The target is a bacterial ASCH domain-containing protein, possibly a single domain of it: MMKFSKEYSKLTKKRFTTIRKNTRRYKPESIYDIITPKQKFRARIISREYITKKDITDFIALYDADCFYKRELIELLEKWYGEHFDDFVLITLERIDE

The starting design is an 83-residue minibinder: SKKKREKEKQKMLKEITAILKSGDTSLAIILFIKLKAFLDKFPKNLLEFAKVIENTLKETGNEDIFDALKKAKEILDEEEKRQ

Predicted complex (target, then binder):
């Protein structure tokens, strides 16, 4: 299960991303239930890439989190995972149509 | 085919970078539409794509077009909500 706290603009697309802490859970081809404030659907992980905060650009912040500046997304990640935590994955998901 | 898909990817990247290099902020809505179309077709390339955009903007100094792109995203997202 993956929860999204907001109805991010990316969630209307066939394919979308999320940035999460690096764990063993997010394996390619795994299927997850996606829970948003307004939607429930299933998606398949089609890729996973290791990233750090230095990999986050303004474009990634805009596309992934609807943030205008990379610092905004970095601050959110620091709030959730701690200021010194820097071990993330960029997960690409594909919506499963039923 | 794999060869045809790679040619399409490179063609779309060329179109996007040409707009970025132009610095023409009147093209910001078209730019955003092309960016979304690219990522819908090539979703695994987000990190690569983001670096190309950042490097292009650094090399040209065309920061104004990226600010216009942010505003275009707001306009297009608002239009989607009206449905």
């Amino acid at each position: 299960m993956m929860k999204f706290s907001k109805e991010y603009s990316k969630l209307t697309k066939k394919r979308f991303t999320t940035i999460r802490k690096n764990t063993r859970r997010y394996k390619p081809e795994s299927i997850y239930d996606i829970i948003t404030p307004k939607q429930k659907f299933r998606a398949r992980i089609i890729s996973r890439e290791y990233i750090t905060k230095k990999d986050i650009t303004d474009f990634i912040a805009l596309y992934d989190a609807d943030c205008f500046y990379k610092r905004e997304l970095i601050e959110l990640l620091e709030k959730w995972y701690g200021e010194h935590f820097d071990d993330f994955v960029l997960i690409t998901l594909e919506r499963i149509d039923e | 085919s794999k060869k045809k898909r790679e040619k399409e990817k490179q063609k779309m990247l060329k179109e996007i970078t040409a707009i970025l290099k132009s610095g023409d902020t009147s093209l910001a809505i078209i730019l955003f539409i092309k960016l979304k179309a690219f990522l819908d077709k090539f979703p695994k390339n987000l990190l690569e794509f983001a670096k190309v955009i950042e490097n292009t903007l650094k090399e040209t100094g065309n920061e104004d077009i990226f600010d216009a792109l942010k505003k275009a995203k707001e306009i297009l997202d608002e239009e989607e909500k009206r449905q």

The site centres on a target helix that presents F59, I60, L62 and Y63, beside strands carrying R15, T17, I46, I51 and L90. Nearby target loops add K13, D66 and F68. The binder covers this surface with helices 2, 3 and 4 and the loop between helices 2 and 3. The structures and binding effects described here come from a prediction model, so they are presumably sensible guesses, but none has been measured. Each step alters the parent sequence, meaning the best design so far, and is compared with it. Substitutions always refer to the binder.

Problem 1. Binder A50, in helix 3, rests against target I60. What does the slightly larger side chain of A50V do?

Solution. It is predicted to weaken binding, so A50 stays. The variant has no reliable modelled placement on the target. Valine may crowd this spot, and its branching near the backbone suits a helix less well than alanine does.

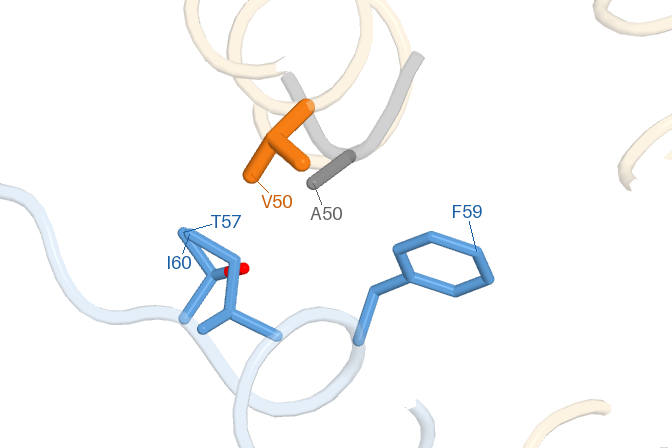
A50V beside target T57, F59 and I60, with the old side chain in gray, the new one in orange and target residues in blue. Dashes in these pictures mark polar contacts in a single prediction; the description keeps to bonds found in a majority of the models.

Problem 2. Binder D40, in helix 2, has a backbone hydrogen bond with target R15. How does D40N, which removes the charge, fare?

Solution. Computed binding goes down, and D40 is kept. The complex is too uncertain to read, but the negative charge plausibly helps next to a positive arginine.

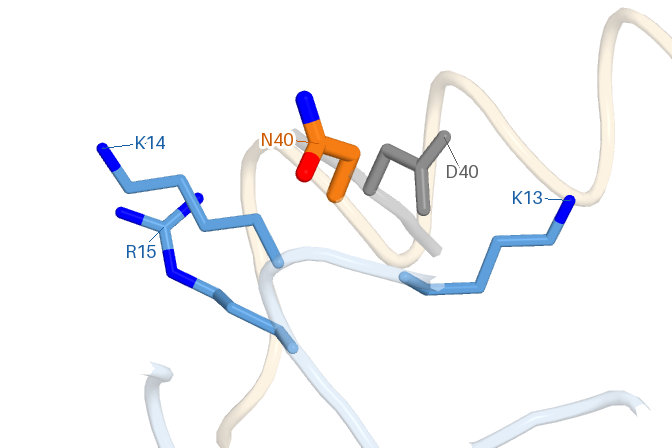
D40N with target K13, K14 and R15.

Problem 3. K44, in the binder's loop, lies against target I46 and S47. What follows from K44M?

Solution. The substitution is predicted to weaken binding and is dropped. Methionine offers a similar long, flexible chain without the charge, but with no dependable arrangement to inspect, the cause remains open.

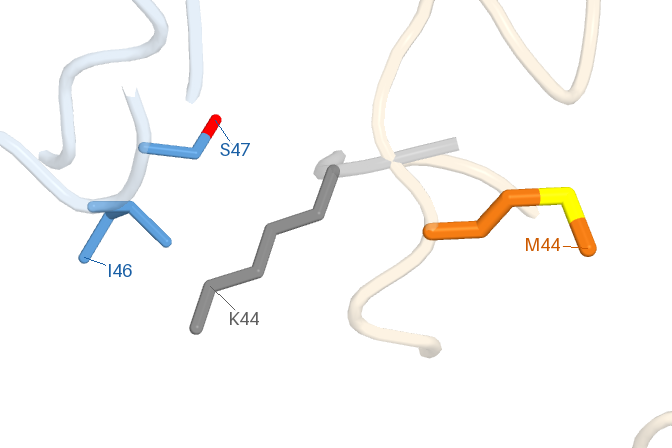
K44M with target I46 and S47.

Problem 4. Binder L47, in helix 3, touches target E49, I51 and L90. What is the effect of L47H?

Solution. Predicted binding falls, leaving the parent sequence unchanged. The new contacts cannot be assigned with confidence, though a polar ring is probably a poorer partner than leucine for the target's isoleucine and leucine.

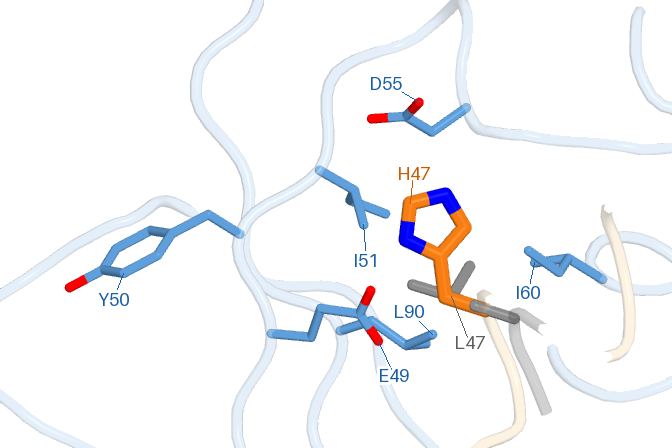
L47H with target residues including E49, I51 and L90.

Problem 5. Binder F32, in helix 2, has no consistent contact with the target. Does F32W make a difference?

Solution. Computed binding goes up sharply, and W32 enters the parent sequence. The tryptophan only grazes target F59, L62 and Y63. Its larger ring may help cover the edge of this hydrophobic patch, although such light contact does not fully explain so large a gain.

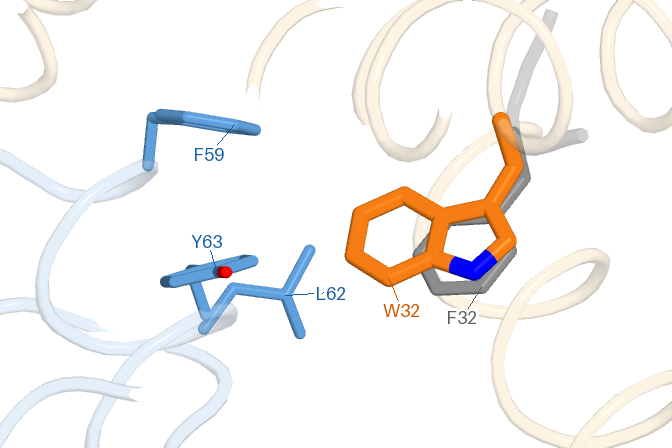
F32W with target F59, L62 and Y63.

Problem 6. Binder L39, also in helix 2, sits against target F59 and Y63. What happens with L39Y?

Solution. This is predicted to weaken binding greatly, so L39 remains. The tyrosine touches target T17 and Y63 and hydrogen bonds to T92. Binder W32 settles onto target F59, but binder K44 loses target I46, and binder L46 loses target T17 and Y63. The ring seems to win its hydrogen bond by displacing its neighbours.

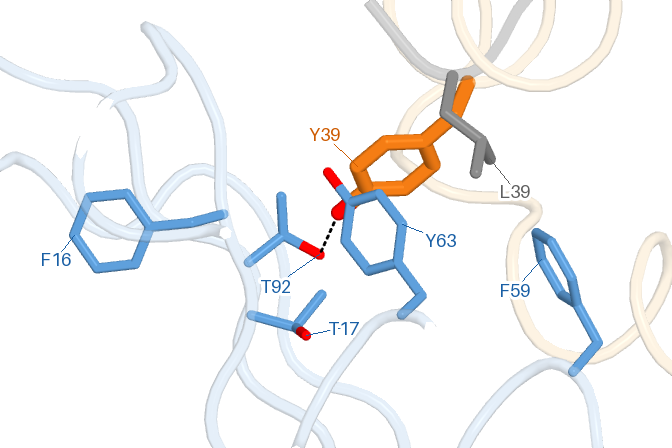
L39Y with target T17, F59, Y63 and T92.

Problem 7. In the parent sequence, D77 of helix 4 hydrogen bonds to target S9 and lies near target D66, another negative residue. How does D77P turn out?

Solution. Computed binding drops steeply, with no trustworthy bound structure, and D77 stays. Proline lacks the backbone NH that a helix uses for hydrogen bonding, so distortion of helix 4 probably outweighs any relief of charge repulsion.

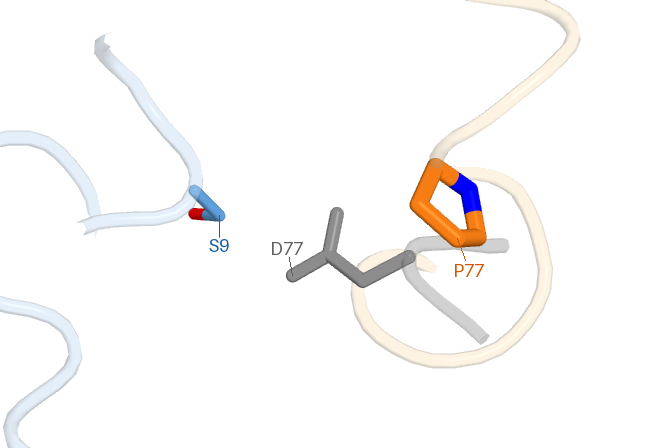
D77P with target S9.

Problem 8. Binder A50 touches only target I60. What does the much bulkier A50W bring?

Solution. A large loss of binding is predicted, and alanine is retained. The tryptophan reaches target F59, I60, Y63 and L90, and binder W32 and L46 gain contacts too. However, binder L39, K44 and L46 lose target F59, I46 and T17, respectively. As with valine, the likely trouble is limited room, which here seems to force the surrounding interface to shift.

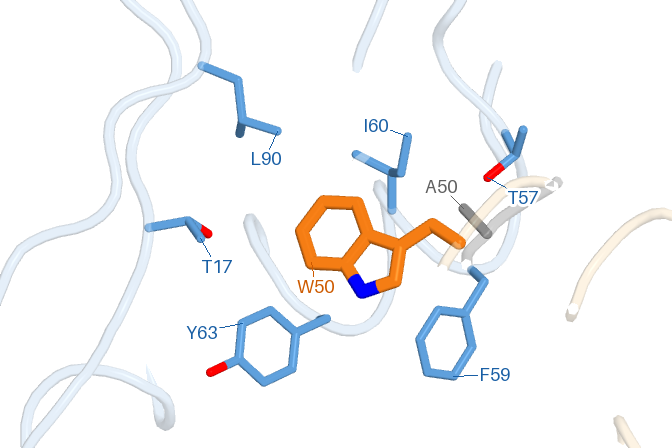
A50W with target residues including F59, I60, Y63 and L90.

Problem 9. Binder W32 lightly brushes target F59, L62 and Y63. What is the result of W32V?

Solution. Computed binding goes far down, and W32 is kept. The model no longer places the binder with confidence. Since tryptophan outperforms both phenylalanine and valine, reach and ring surface appear to matter at this position.

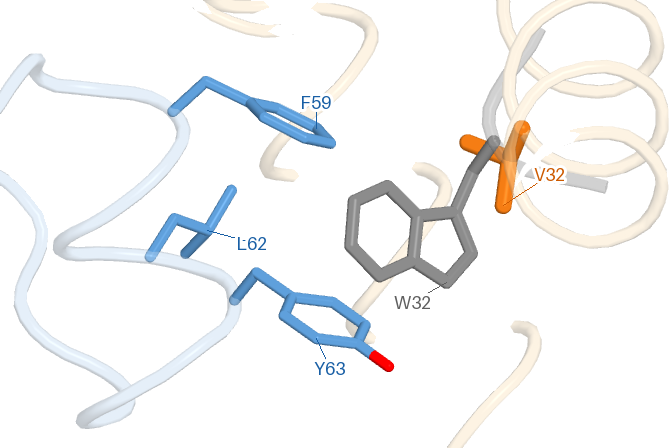
W32V with target F59, L62 and Y63.

Problem 10. Binder F66, in helix 4, leans on target D58 and F59. How does F66L compare?

Solution. Leucine is predicted to weaken binding and is not adopted. It still meets target D58 but loses F59, which suggests that it is too short to span both.

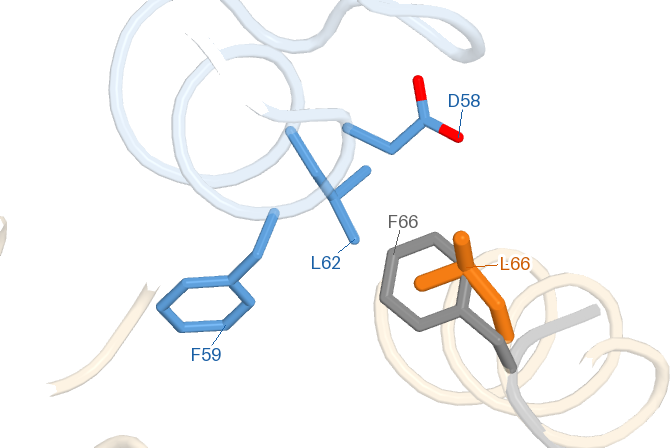
F66L with target D58, F59 and L62.

Problem 11. With binder F66 still against target D58 and F59, what does F66M do?

Solution. Computed binding is about the same, and the parent sequence keeps F66. Methionine holds both contacts, while binder W32 gains one with target L62. A long, flexible side chain can apparently stand in for the aromatic ring.

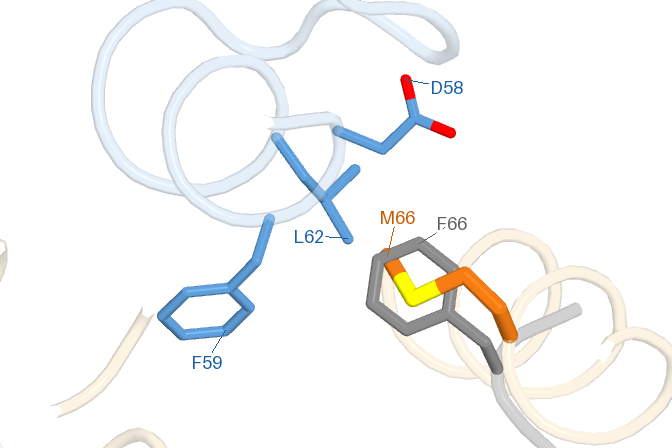
F66M with target D58, F59 and L62.

Problem 12. F66I puts an isomer of leucine at the same position, facing target D58 and F59. Which way does it go?

Solution. It is predicted to weaken binding severely, so F66 again stays. Isoleucine retains only target D58. Binder K70 loses its hydrogen bond to the backbone of target F68, and binder E74 loses touch with that residue, although binder D67 now meets it and W32 meets target L62. Missing target F59 while also disturbing helix 4 may explain why isoleucine does worse than leucine.

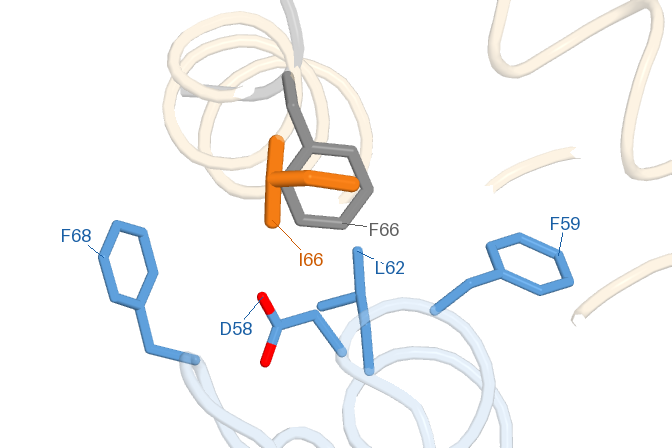
F66I with target D58, F59, L62 and F68.

Problem 13. Binder L35 in helix 2 and F49 in helix 3 both contact target F59. What comes of making L35I and F49L together?

Solution. The pair is predicted to strengthen binding greatly, and both join W32 in the parent sequence. Each new residue still touches target F59, while binder L39 loses that contact and binder L46 loses target I60. The contacts alone do not explain the gain. A better fit around the target's ring is possible, but neither substitution can be credited separately.

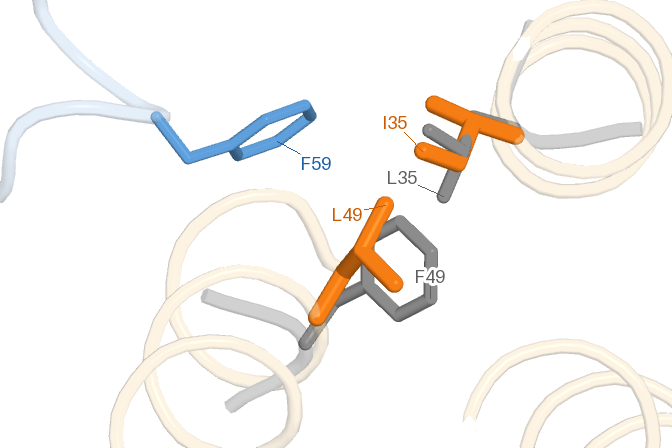
L35I and F49L with target F59.

Problem 14. In helix 3, binder L46 touches target T17, F59, Y63 and L90, and binder L47 touches target E49, I51 and L90. How does L46I combined with L47R fare?

Solution. Computed binding falls a long way, and both leucines stay. Binder I46 loses target L90. The arginine preserves the contacts at position 47, adding a hydrogen bond to the backbone of target Y50 and a salt bridge with target D55. These may not repay the cost of placing a charge against hydrophobic residues, or the isoleucine may fit poorly; the two effects cannot be separated.

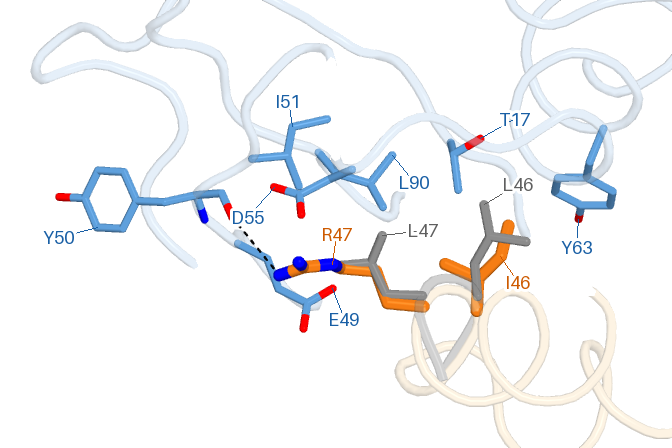
L46I and L47R with target residues including T17, Y50, I51, D55 and L90.

Problem 15. Binder A50 meets target I60. Binder K73, in helix 4, touches target L62, hydrogen bonds to target S9 and forms a salt bridge with target D66. What do A50I and K73N do together?

Solution. They are predicted to weaken binding substantially, and neither is kept. No reliable complex emerges. Crowding at position 50 would fit the earlier steps, but the shorter, neutral asparagine cannot form a salt bridge and may also contribute.

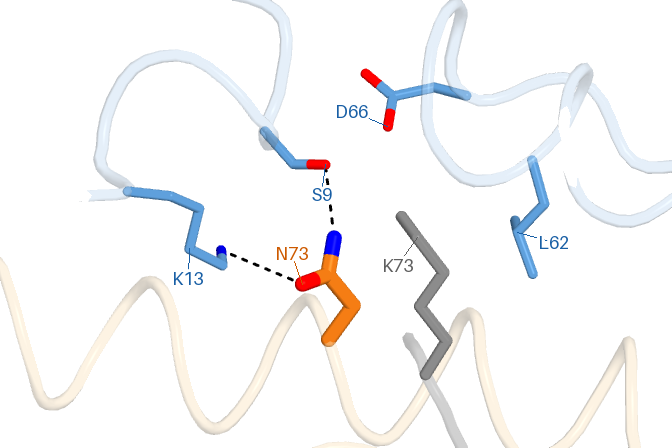
K73N with target S9, K13, L62 and D66.

Problem 16. Binder K36, in helix 2, lies close to target K13, which is also positive. What is the effect of K36E?

Solution. Computed binding goes up, and E36 is carried forward. The glutamate forms a salt bridge with target K13, and binder W32 now rests on target F59. Turning a repulsion into an attraction is the likely reason for the gain.

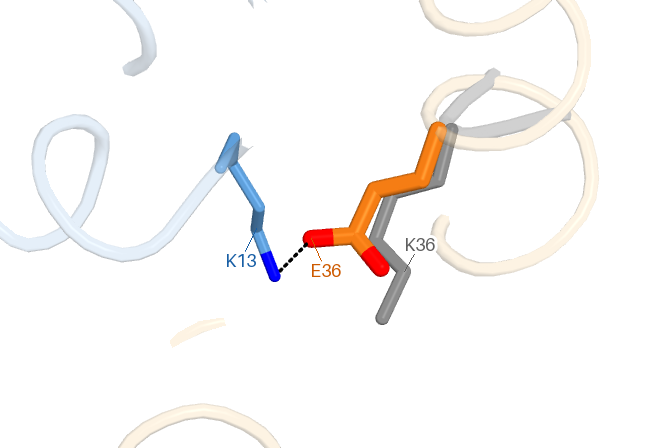
K36E with target K13.

Problem 17. Binder K44 lies along target I46 and S47, and binder A50 against target I60. What happens when K44I and A50L are paired?

Solution. Predicted binding is much weaker, so the parent sequence stands. Binder I44 keeps only target S47. Binder L50 reaches target F59 as well as I60, and binder W32 gains target Y63, but binder L46 and L49 both lose target F59, and L46 also loses target Y63. This looks like crowding from position 50 again, though the loop substitution may share the blame.

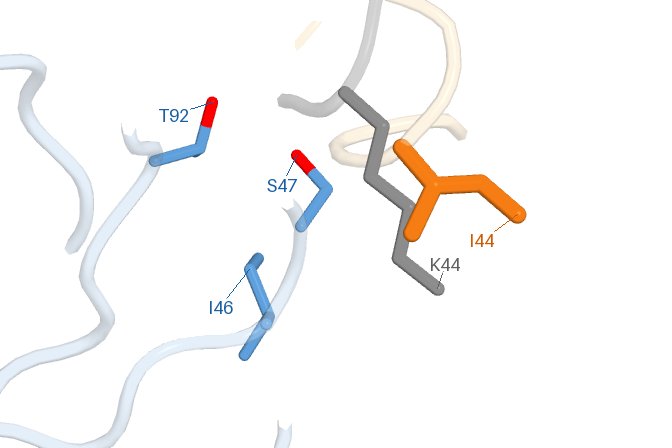
K44I with target I46, S47 and T92.

Problem 18. Binder K73 still engages target S9, L62 and D66. How does K73H compare?

Solution. Computed binding is essentially unchanged, and K73 stays. Histidine keeps the contact with target L62, loses S9 and hydrogen bonds to D66 in place of the salt bridge. Elsewhere, binder W32 gains target L62, binder K81 hydrogen bonds to the backbone of target E7, and binder D77 is no longer close to target D66. These gains and losses may roughly cancel.

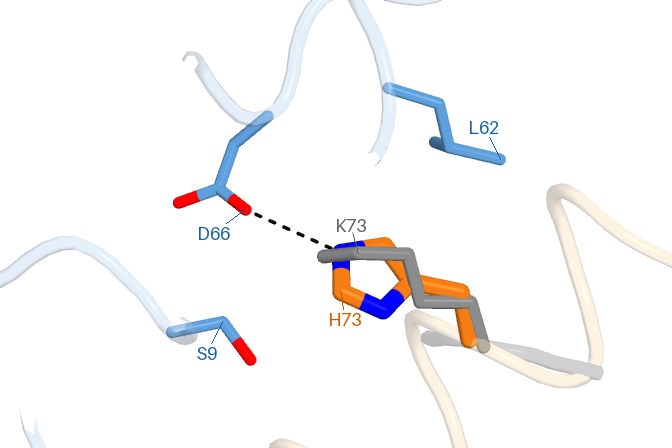
K73H with target S9, L62 and D66.

The best design overall carries F32W, L35I, K36E and F49L, and is predicted to bind far more strongly than the starting design: SKKKREKEKQKMLKEITAILKSGDTSLAIILWIKIEAFLDKFPKNLLELAKVIENTLKETGNEDIFDALKKAKEILDEEEKRQ

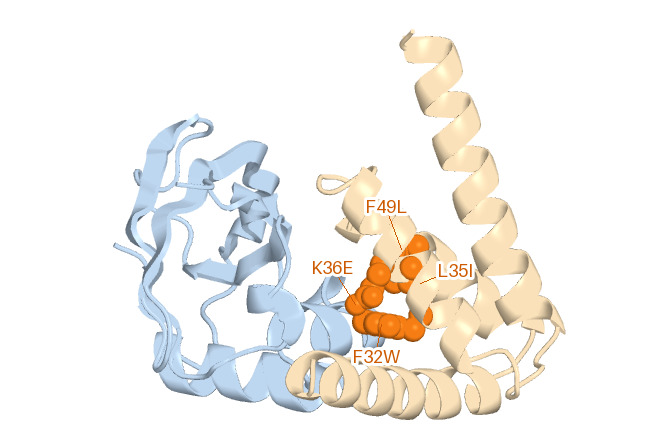
The whole final complex, with the target in pale blue, the binder in pale orange and the side chains that differ from the start as orange spheres.

The predictions favor a binder that surrounds target F59 with well-fitted hydrophobic side chains, here W32, I35, L49, I53 and F66. Tryptophan is the best of the residues tried at position 32, and I35 and L49 are supported as a pair. Position 66 appears to need enough reach to touch target F59, which phenylalanine and methionine both provide. Binder L39, L46 and L47 extend the hydrophobic surface over target Y63 and the strands, while position 50 does best as a small alanine against target I60.

Around this core, the predictions favor complementary charges: binder E36 facing target K13, and binder D40 facing target R15. Lysine is preferred at binder position 44, and either lysine or histidine serves at position 73, opposite target D66. They disfavor extra bulk at positions 39 and 50, histidine at 47, shorter branched side chains at 32 and 66, and proline at 77 in helix 4. A new contact or hydrogen bond does not ensure better computed binding, especially when neighbouring residues give up their packing to make room for it.